# Side-chain substitutions in a minibinder against an ArpU family transcriptional regulator

The target is an ArpU family transcriptional regulator, or possibly one domain of it.

Target sequence: MRLFEVIDPDRTAKNVADFLSGKGRYKYRGYPKLLEDEQVFGKVSSSGGDITGVHGSRHNWVEEVMIDKAHCREAISCVKDAINTCLPAQRTILKERYINGAKRGIVMQMVLIGGNDEYQDADIVARTRFAAALDKFVKARGCEDLIPPLQVWIQEWE

Starting binder sequence: SVEGMTKAELIAEIQRLLRYAKRHGVKSPATRYFVLMADDEVLAAQSVSELQRLARNLRREAQ

Folding the sequences together gives this model.
Amino acid sequence: MRLFEVIDPDRTAKNVADFLSGKGRYKYRGYPKLLEDEQVFGKVSSSGGDITGVHGSRHNWVEEVMIDKAHCREAISCVKDAINTCLPAQRTILKERYINGAKRGIVMQMVLIGGNDEYQDADIVARTRFAAALDKFVKARGCEDLIPPLQVWIQEWE
Amino acid sequence: SVEGMTKAELIAEIQRLLRYAKRHGVKSPATRYFVLMADDEVLAAQSVSELQRLARNLRREAQ
């Protein structure tokens, strides 16, 4: 039995940063990869058989691409919806700092936080809340195959 | 002992322990999580049993 579902906020926050920015161990499995894959699936549908002349049946191949595209879009929606559950300043940190790559000082100005320690706490809270919300959406929508777990659980309190 | 405390007393004790930990340096990831995430609304939503567990763990870590 668990006493609260307790996570390591610093390690979780690092996983979130790397997932959203497509860095570290999430270089090939991060949010930028999901966005890229969704675009590729759309292009294959418009290309017809030219790219896939090796495939045996065009109707089956088109149906598989449309299913993959829909699943990829659903995974992207998990990320977007998780961000949208966050408070306005938290949404700004997630989008601008980690998705758009804006410098820390710029984001601090955008959220009206002048102190480094205060910003660091707000940033970790934003990423930690996002990870918890994302996990719920991913499980509810069956996207565990496309979005790796980001939360780092603490065993020592069990 | 936390067993004799009311829910209100438990919440006050937990907030005291978290404020102390923040002022004097957080020693574990679990305590840091609660310092950052456990506001009054979150604590009020927990059962007495859950609050007792939290208080015991925070006291133990403060040793």
């Amino acid at each position: 039995m668990r006493l609260f579902e307790v996570i390591d906020p610093d390690r979780t926050a690092k996983n979130v940063a790397d997932f959203l920015s497509g860095k570290g161990r999430y270089k090939y499995r991060g949010y930028p990869k999901l966005l890229e894959d969704e675009q590729v699936f759309g292009k294959v549908s418009s290309s017809g058989g030219d790219i896939t002349g090796v495939h045996g049946s065009r109707h089956n191949w088109v149906e598989e691409v449309m299913i993959d595209k829909a699943h990829c879009r659903e995974a992207i929606s998990c990320v977007k919806d998780a961000i949208n559950t966050c408070l306005p300043a938290q949404r700004t940190i997630l989008k601008e700092r980690y998705i758009n790559g804006a410098k820390r000082g710029i984001v601090m100005q955008m959220v009206l936080i002048g102190g480094n320690d205060e910003y660091q706490d707000a940033d970790i809270v934003a990423r930690t809340r996002f990870a918890a919300a994302l996990d719920k959406f991913v499980k509810a929508r069956g996207c565990e195959d496309l979005i790796p777990p980001l939360q780092v659980w603490i065993q020592e309190w069990e | 002992s936390v067993e004799g405390m009311t829910k209100a007393e438990l919440i006050a004790e937990i907030q005291r322990l978290l404020r102390y930990a923040k002022r004097h340096g957080v020693k574990s990831p679990a305590t840091r999580y609660f310092v950052l995430m456990a506001d009054d609304e979150v604590l009020a939503a927990q059962s007495v049993s859950e609050l007792q567990r939290l208080a015991r763990n925070l006291r133990r870590e403060a040793q």

All structures and binding effects described here are computed predictions, not measurements.

## 1. Val42Thr

Val42, in the binder's third helix, makes no steady contact with the target. With threonine here, predicted affinity is higher, and the variant becomes the working design.

Thr42 rests against target Leu3, which binder Tyr33, Phe34 and Ala38 now also touch, Tyr33 with a hydrogen bond to its backbone. Threonine is about the size of valine, so the benefit may come from how the target's N-terminal loop settles against the binder.

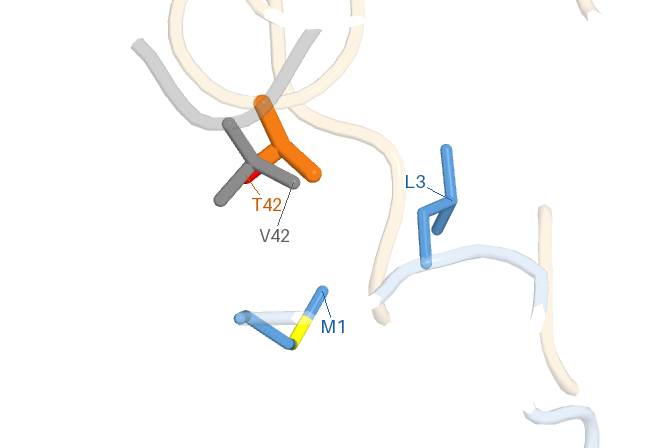
Val42Thr near target Met1 and Leu3, with the old side chain in gray, the new one in orange and target residues in blue. Only one of the repeated predictions is pictured each time, with dashes for its possible hydrogen bonds; a bond that most other predictions lack is treated as absent in the text.

## 2. Glu50Asp

Binder Glu50, in helix 4, lies against target Phe4. Shortening it to aspartate is expected to reduce affinity.

Asp50 still reaches Phe4, and binder Leu58 picks up target Trp157. However, binder Tyr33 loses both its packing and its hydrogen bond with target Leu3, and binder Met37 loses target Met1. The cost seems indirect, arising from a looser hold on the N-terminal loop in this design.

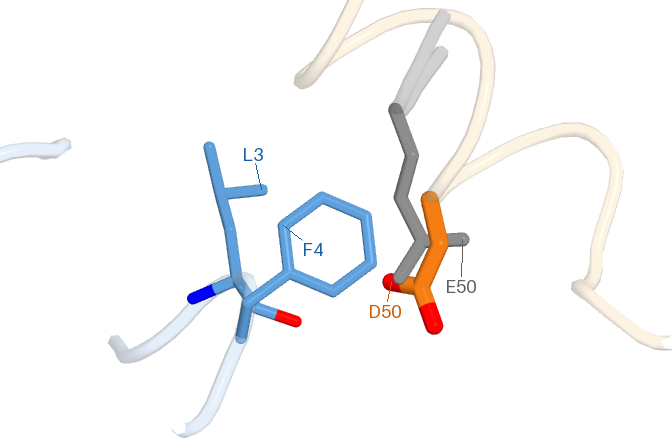
Glu50Asp with target Leu3 and Phe4.

## 3. Phe34Tyr, Met37Leu and Arg53Leu

In binder helix 2, Phe34 touches target Leu3, Phe4, Val6 and Trp157, while Met37 touches Met1, Val125, Thr128 and Arg129. Binder Arg53, in helix 4, meets Trp157. The variant is expected to be a weaker binder.

Tyr34 hydrogen-bonds to target Glu156 but leaves Leu3 and Phe4. Leu37 gains Ile7 and a backbone hydrogen bond to Arg129 while losing Met1 and Thr128, and Leu53 moves to Phe4. Binder Tyr33 and Ala38 also release Leu3. The new hydrogen bonds apparently fail to offset the lost packing, though no single substitution can be blamed.

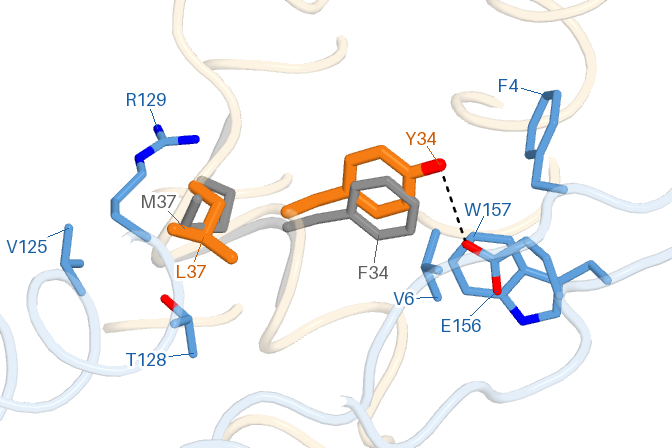
Phe34Tyr and Met37Leu with target Phe4, Val6, Val125, Thr128, Arg129, Glu156 and Trp157.

## 4. Lys22His, Phe34Met and Leu36Ala

Binder Lys22, in helix 1, forms a salt bridge with target Asp121. Phe34 sits among the target's loop residues, and Leu36, in helix 2, contacts target Pro9, Asp121, Ile124 and Val125. Together these substitutions are predicted to impair binding severely.

No reliable bound arrangement emerges, so the new contacts are unknown. Plausibly, giving up a positive charge, an aromatic ring and most of a leucine side chain removes too much at once.

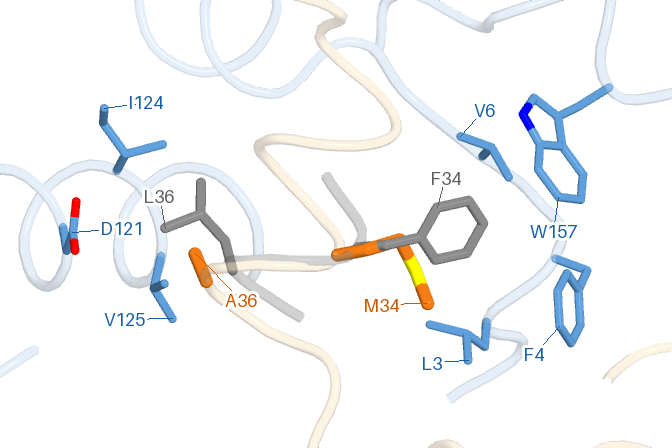
Phe34Met and Leu36Ala laid onto the earlier design's pose, with target Leu3, Phe4, Val6, Asp121, Ile124, Val125 and Trp157.

## 5. Met37Trp

Binder Met37 spans target Met1 and the helical residues Val125, Thr128 and Arg129. The tryptophan variant scores below the working design.

Trp37 adds a hydrogen bond to Thr128 and keeps Met1 and Arg129, but no longer touches Val125. Its rigid double ring may be too bulky for a space that flexible methionine fits.

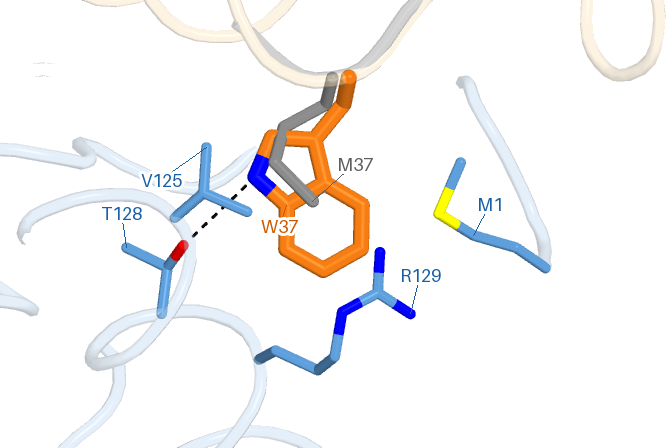
Met37Trp with target Met1, Val125, Thr128 and Arg129.

## 6. Ala38Phe

Ala38, in the loop after binder helix 2, touches target Leu3. Predicted affinity is lower with phenylalanine.

The ring finds no steady partner. Binder Arg53 gains target Phe4, but Tyr33 loses its hold on Leu3 and Met37 loses Met1. A large side chain here probably crowds the target's N-terminus out of place.

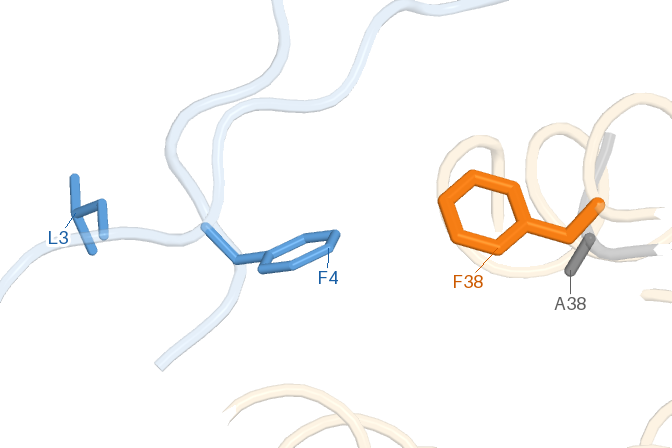
Ala38Phe with target Leu3 and Phe4.

## 7. Arg16Ala, Glu50Asp and Asn57Phe

Binder Arg16, in helix 1, has no steady target partner. In helix 4, Glu50 touches target Phe4 and Asn57 touches Trp157. The combination is expected to enhance affinity greatly, and it becomes the working design, with Thr42 retained.

Phe57 lies against both Trp157 and Glu158, and binder Arg53 gains a salt bridge with Glu158, although binder Ala30 and Leu54 lose Trp157. Ala16 makes no contact, and Asp50 stays on Phe4. Aromatic packing beside a new charge pair is an attractive explanation, especially as Glu50Asp alone is unfavorable in variant 2, but the effect of Asn57Phe is not isolated.

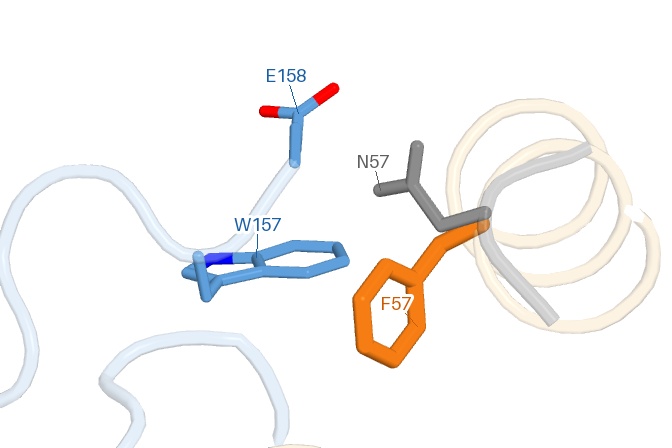
Asn57Phe with target Trp157 and Glu158.

## 8. Ala8Glu

Ala8, in binder helix 1, has no steady contact with the target. Glutamate leaves predicted affinity essentially unchanged, and the working design keeps alanine.

Glu8 also stays clear of the target, which likely explains why the added charge matters so little.

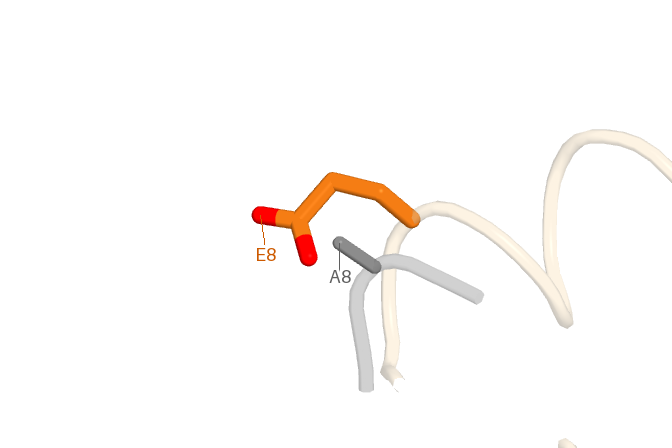
Ala8Glu, with no target residue close enough to draw.

## 9. Arg32Ile, Phe34Val and Arg53Asn

Binder Arg32, in helix 2, lies along target Pro9 and Asp10 and forms a salt bridge with the latter. Arg53 pairs with target Glu158, and Phe34 contacts Leu3, Phe4, Val6 and Trp157. This variant is expected to be a much weaker binder.

The complex cannot be modelled with confidence. Neither isoleucine nor asparagine can replace a salt bridge, and valine offers far less surface than phenylalanine. Any or all of these losses could be responsible.

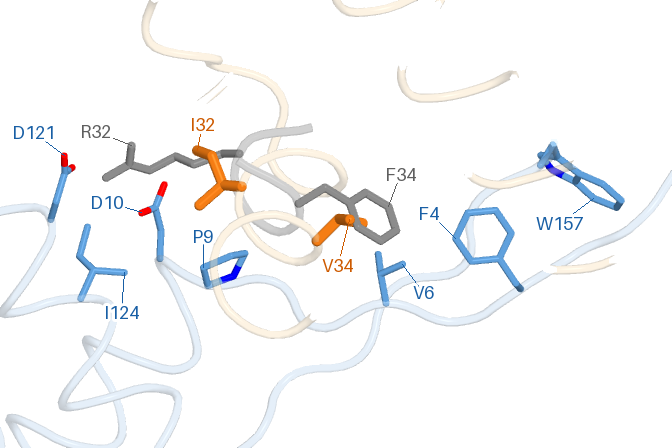
Arg32Ile and Phe34Val with target Phe4, Val6, Pro9, Asp10, Asp121, Ile124 and Trp157.

## 10. Thr42Met

Binder Thr42 rests against target Leu3. Methionine here is predicted to impair binding.

Met42 still touches Leu3, but binder Ala38 no longer does. The longer side chain may nudge Leu3 away from the binder's loop.

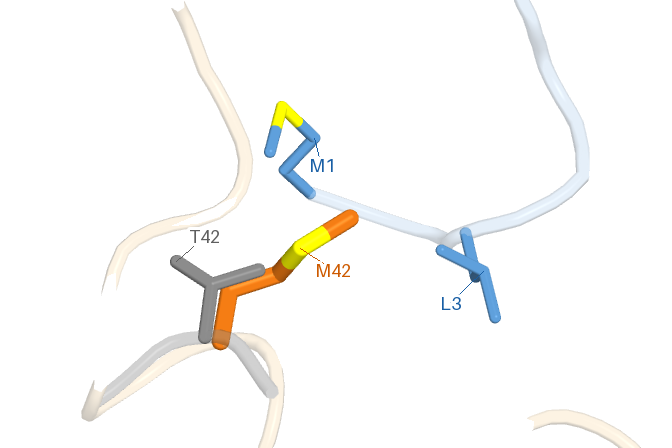
Thr42Met with target Met1 and Leu3.

## 11. Pro29Ala, Ala38Leu and Phe57Leu

Binder Pro29, in helix 2, contacts target Asp8. Ala38 touches target Leu3, and Phe57 covers Trp157 and Glu158. Predicted affinity is far lower for this variant.

Ala29 keeps Asp8, but Leu57 reaches only Trp157. Leu38 has no steady contact, and binder Tyr33 and Thr42 both lose Leu3. This resembles Ala38Phe and again suggests crowding, though the other two substitutions may contribute.

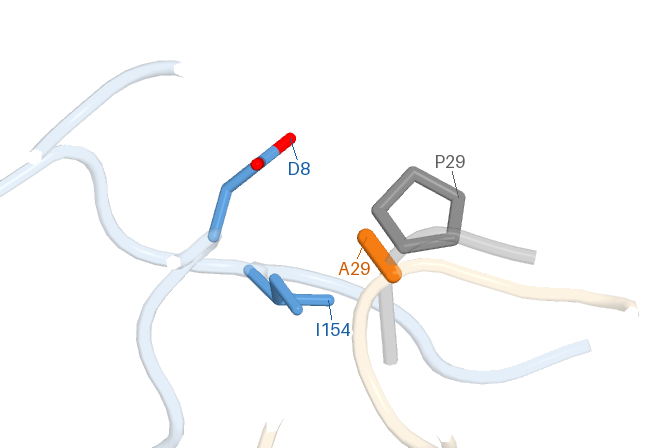
Pro29Ala with target Asp8 and Ile154.

## 12. Asp50Glu

Binder Asp50 touches target Phe4, and this substitution restores the original glutamate. The variant scores about level with the working design, so Asp50 stays.

Glu50 makes the same contact. Aspartate therefore seems unnecessary for the gain in variant 7, and its penalty in variant 2 appears to depend on the rest of the sequence.

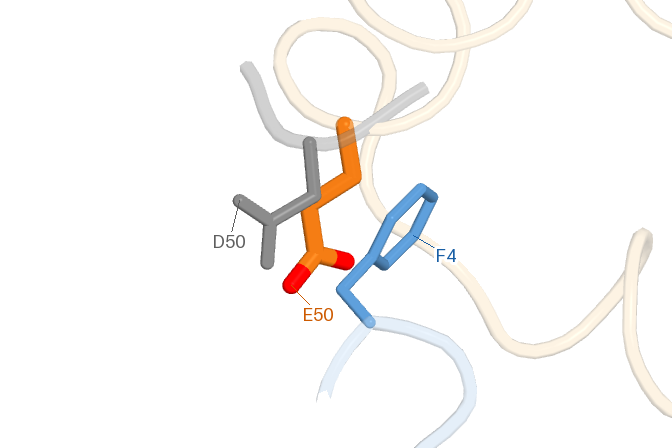
Asp50Glu with target Phe4.

## 13. Tyr33Glu

Binder Tyr33, in helix 2, packs against target Leu3, Val6, Ile7 and Pro9 and hydrogen-bonds to the Leu3 backbone. Glutamate is expected to reduce affinity drastically.

The model yields no trustworthy binding pose. This single substitution removes a broad ring and puts a negative charge among nonpolar groups, so Tyr33 is very likely a central anchor.

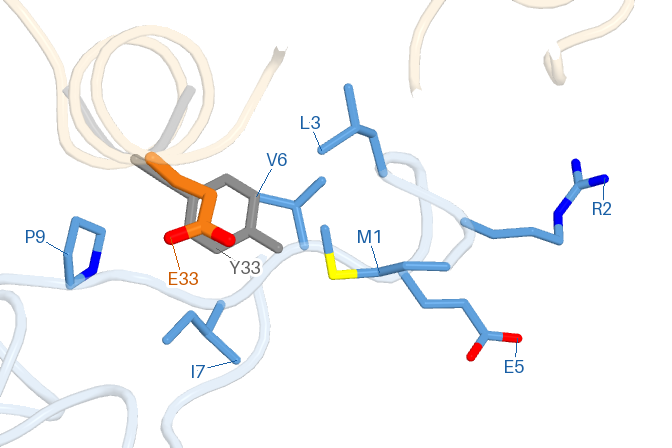
Tyr33Glu with target Met1, Arg2, Leu3, Glu5, Val6, Ile7 and Pro9.

## 14. Val48Ile

Val48, in binder helix 4, makes no lasting contact with the target. Isoleucine has no appreciable effect on predicted affinity and is not carried forward.

Ile48 does not engage the target either, so its extra carbon presumably adds nothing to the interface.

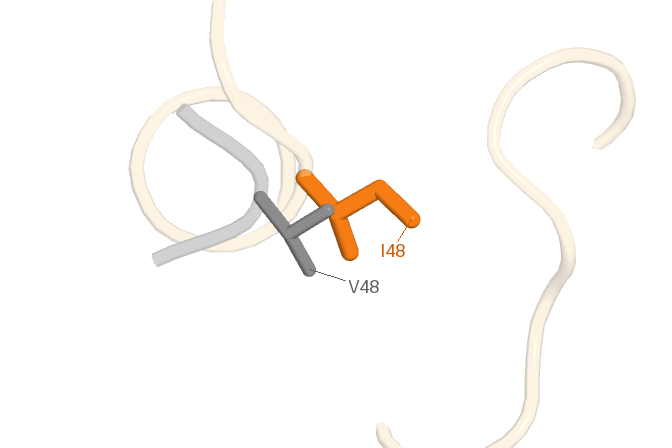
Val48Ile, with no target residue near enough to show.

## 15. Met37Tyr, Asp50Glu and Arg60Lys

In the working design, Met37 touches target Met1, Val125 and Arg129, Asp50 touches Phe4, and Arg60, in helix 4, only grazes Glu158. The variant is expected to bind about equally well, and none of its substitutions is kept.

Tyr37 gives up Val125 and hydrogen-bonds to Thr128, while Glu50 and Lys60 match their predecessors' contacts. Binder Tyr33 gains a hydrogen bond to the target Glu5 backbone, Arg53 gains Trp157, and Arg32 loses its packing against Asp10. These shifts may cancel out. Tyrosine seems tolerated in this setting, perhaps because it is smaller than tryptophan.

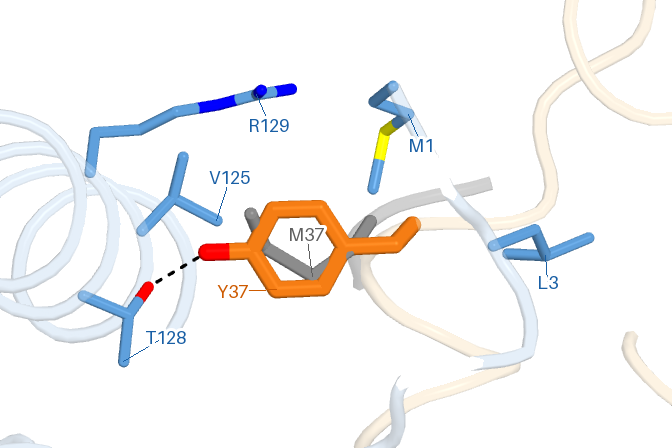
Met37Tyr with target Met1, Leu3, Val125, Thr128 and Arg129.

## 16. Gln46Val, Arg53Leu and Phe57Met

Gln46, in the loop before binder helix 4, touches target Leu3 and Phe4. Arg53 forms its salt bridge with target Glu158, and Phe57 lies against Trp157 and Glu158. The variant scores far below the working design.

Val46 has no steady contact. Leu53 shifts to Leu3 and Trp157, and Met57 keeps only Trp157, so both abandon Glu158. Binder Leu54 gains Trp157, but Tyr33 loses Leu3 and Met37 loses Met1. A weaker hold on both ends of the target chain probably accounts for the drop, with each substitution's share unknown.

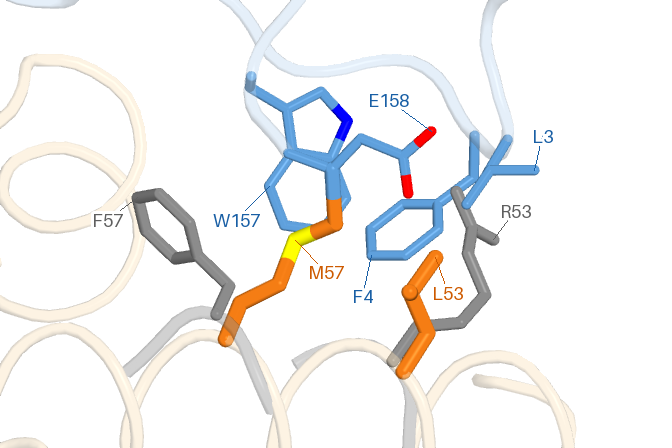
Arg53Leu and Phe57Met with target Leu3, Phe4, Trp157 and Glu158.

## 17. Leu36Ala

Binder Leu36 fits between target Pro9, Asp121, Ile124 and Val125. Trimming it to alanine gives lower predicted affinity.

Ala36 just brushes Ile124 and Val125, while binder Arg32 loses Pro9 and Met37 loses Val125. Leucine apparently fills this space and supports its neighbors' packing. The penalty is smaller than in variant 4, suggesting that Lys22His, Phe34Met or both add to the loss there.

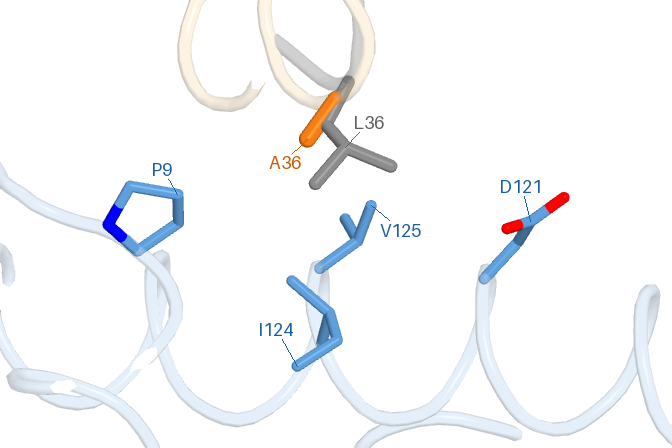
Leu36Ala with target Pro9, Asp121, Ile124 and Val125.

## What this target wants from a binder

The best design overall is variant 7, carrying Arg16Ala, Val42Thr, Glu50Asp and Asn57Phe. Its interface is modelled with confidence, and its predicted affinity is far higher than the starting binder's.

Final binder sequence: SVEGMTKAELIAEIQALLRYAKRHGVKSPATRYFVLMADDETLAAQSVSDLQRLARFLRREAQ

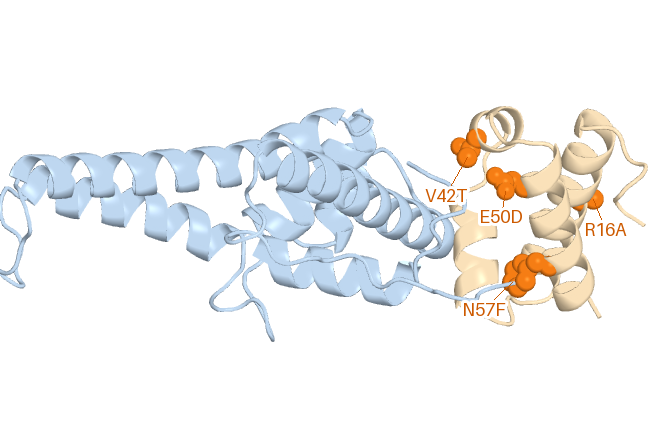
The final complex, with the target in pale blue, the binder in pale orange and side chains that differ from the start as orange spheres.

The predictions favor a hydrophobic core on binder helix 2. Tyr33 supplies a ring and a hydrogen bond to the target's N-terminal loop, and Leu36 supplies nonpolar bulk against Ile124 and Val125. Phe34 bridges that loop and Trp157 and also looks worth keeping, though it is only ever replaced alongside other residues. Position 37 suits methionine and may accept tyrosine.

Around target Leu3, the models prefer compact binder residues, with alanine at 38 and threonine at 42. At the target's C-terminus, they favor Phe57 against Trp157 together with Arg53 paired to Glu158. Binder Lys22, Arg32 and Asp39 add salt bridges to target Asp121, Asp10 and Arg129, respectively, although none is tested alone. Position 50 accepts either acidic residue in the final design, and the substitutions tried at 8 and 48 make little difference.

The predictions argue against glutamate at 33, alanine at 36, tryptophan at 37 and added bulk at 38 or 42. They also warn against dislodging Tyr33 from target Leu3, since every variant that loses this contact is predicted to bind more weakly, even when it gains contacts elsewhere.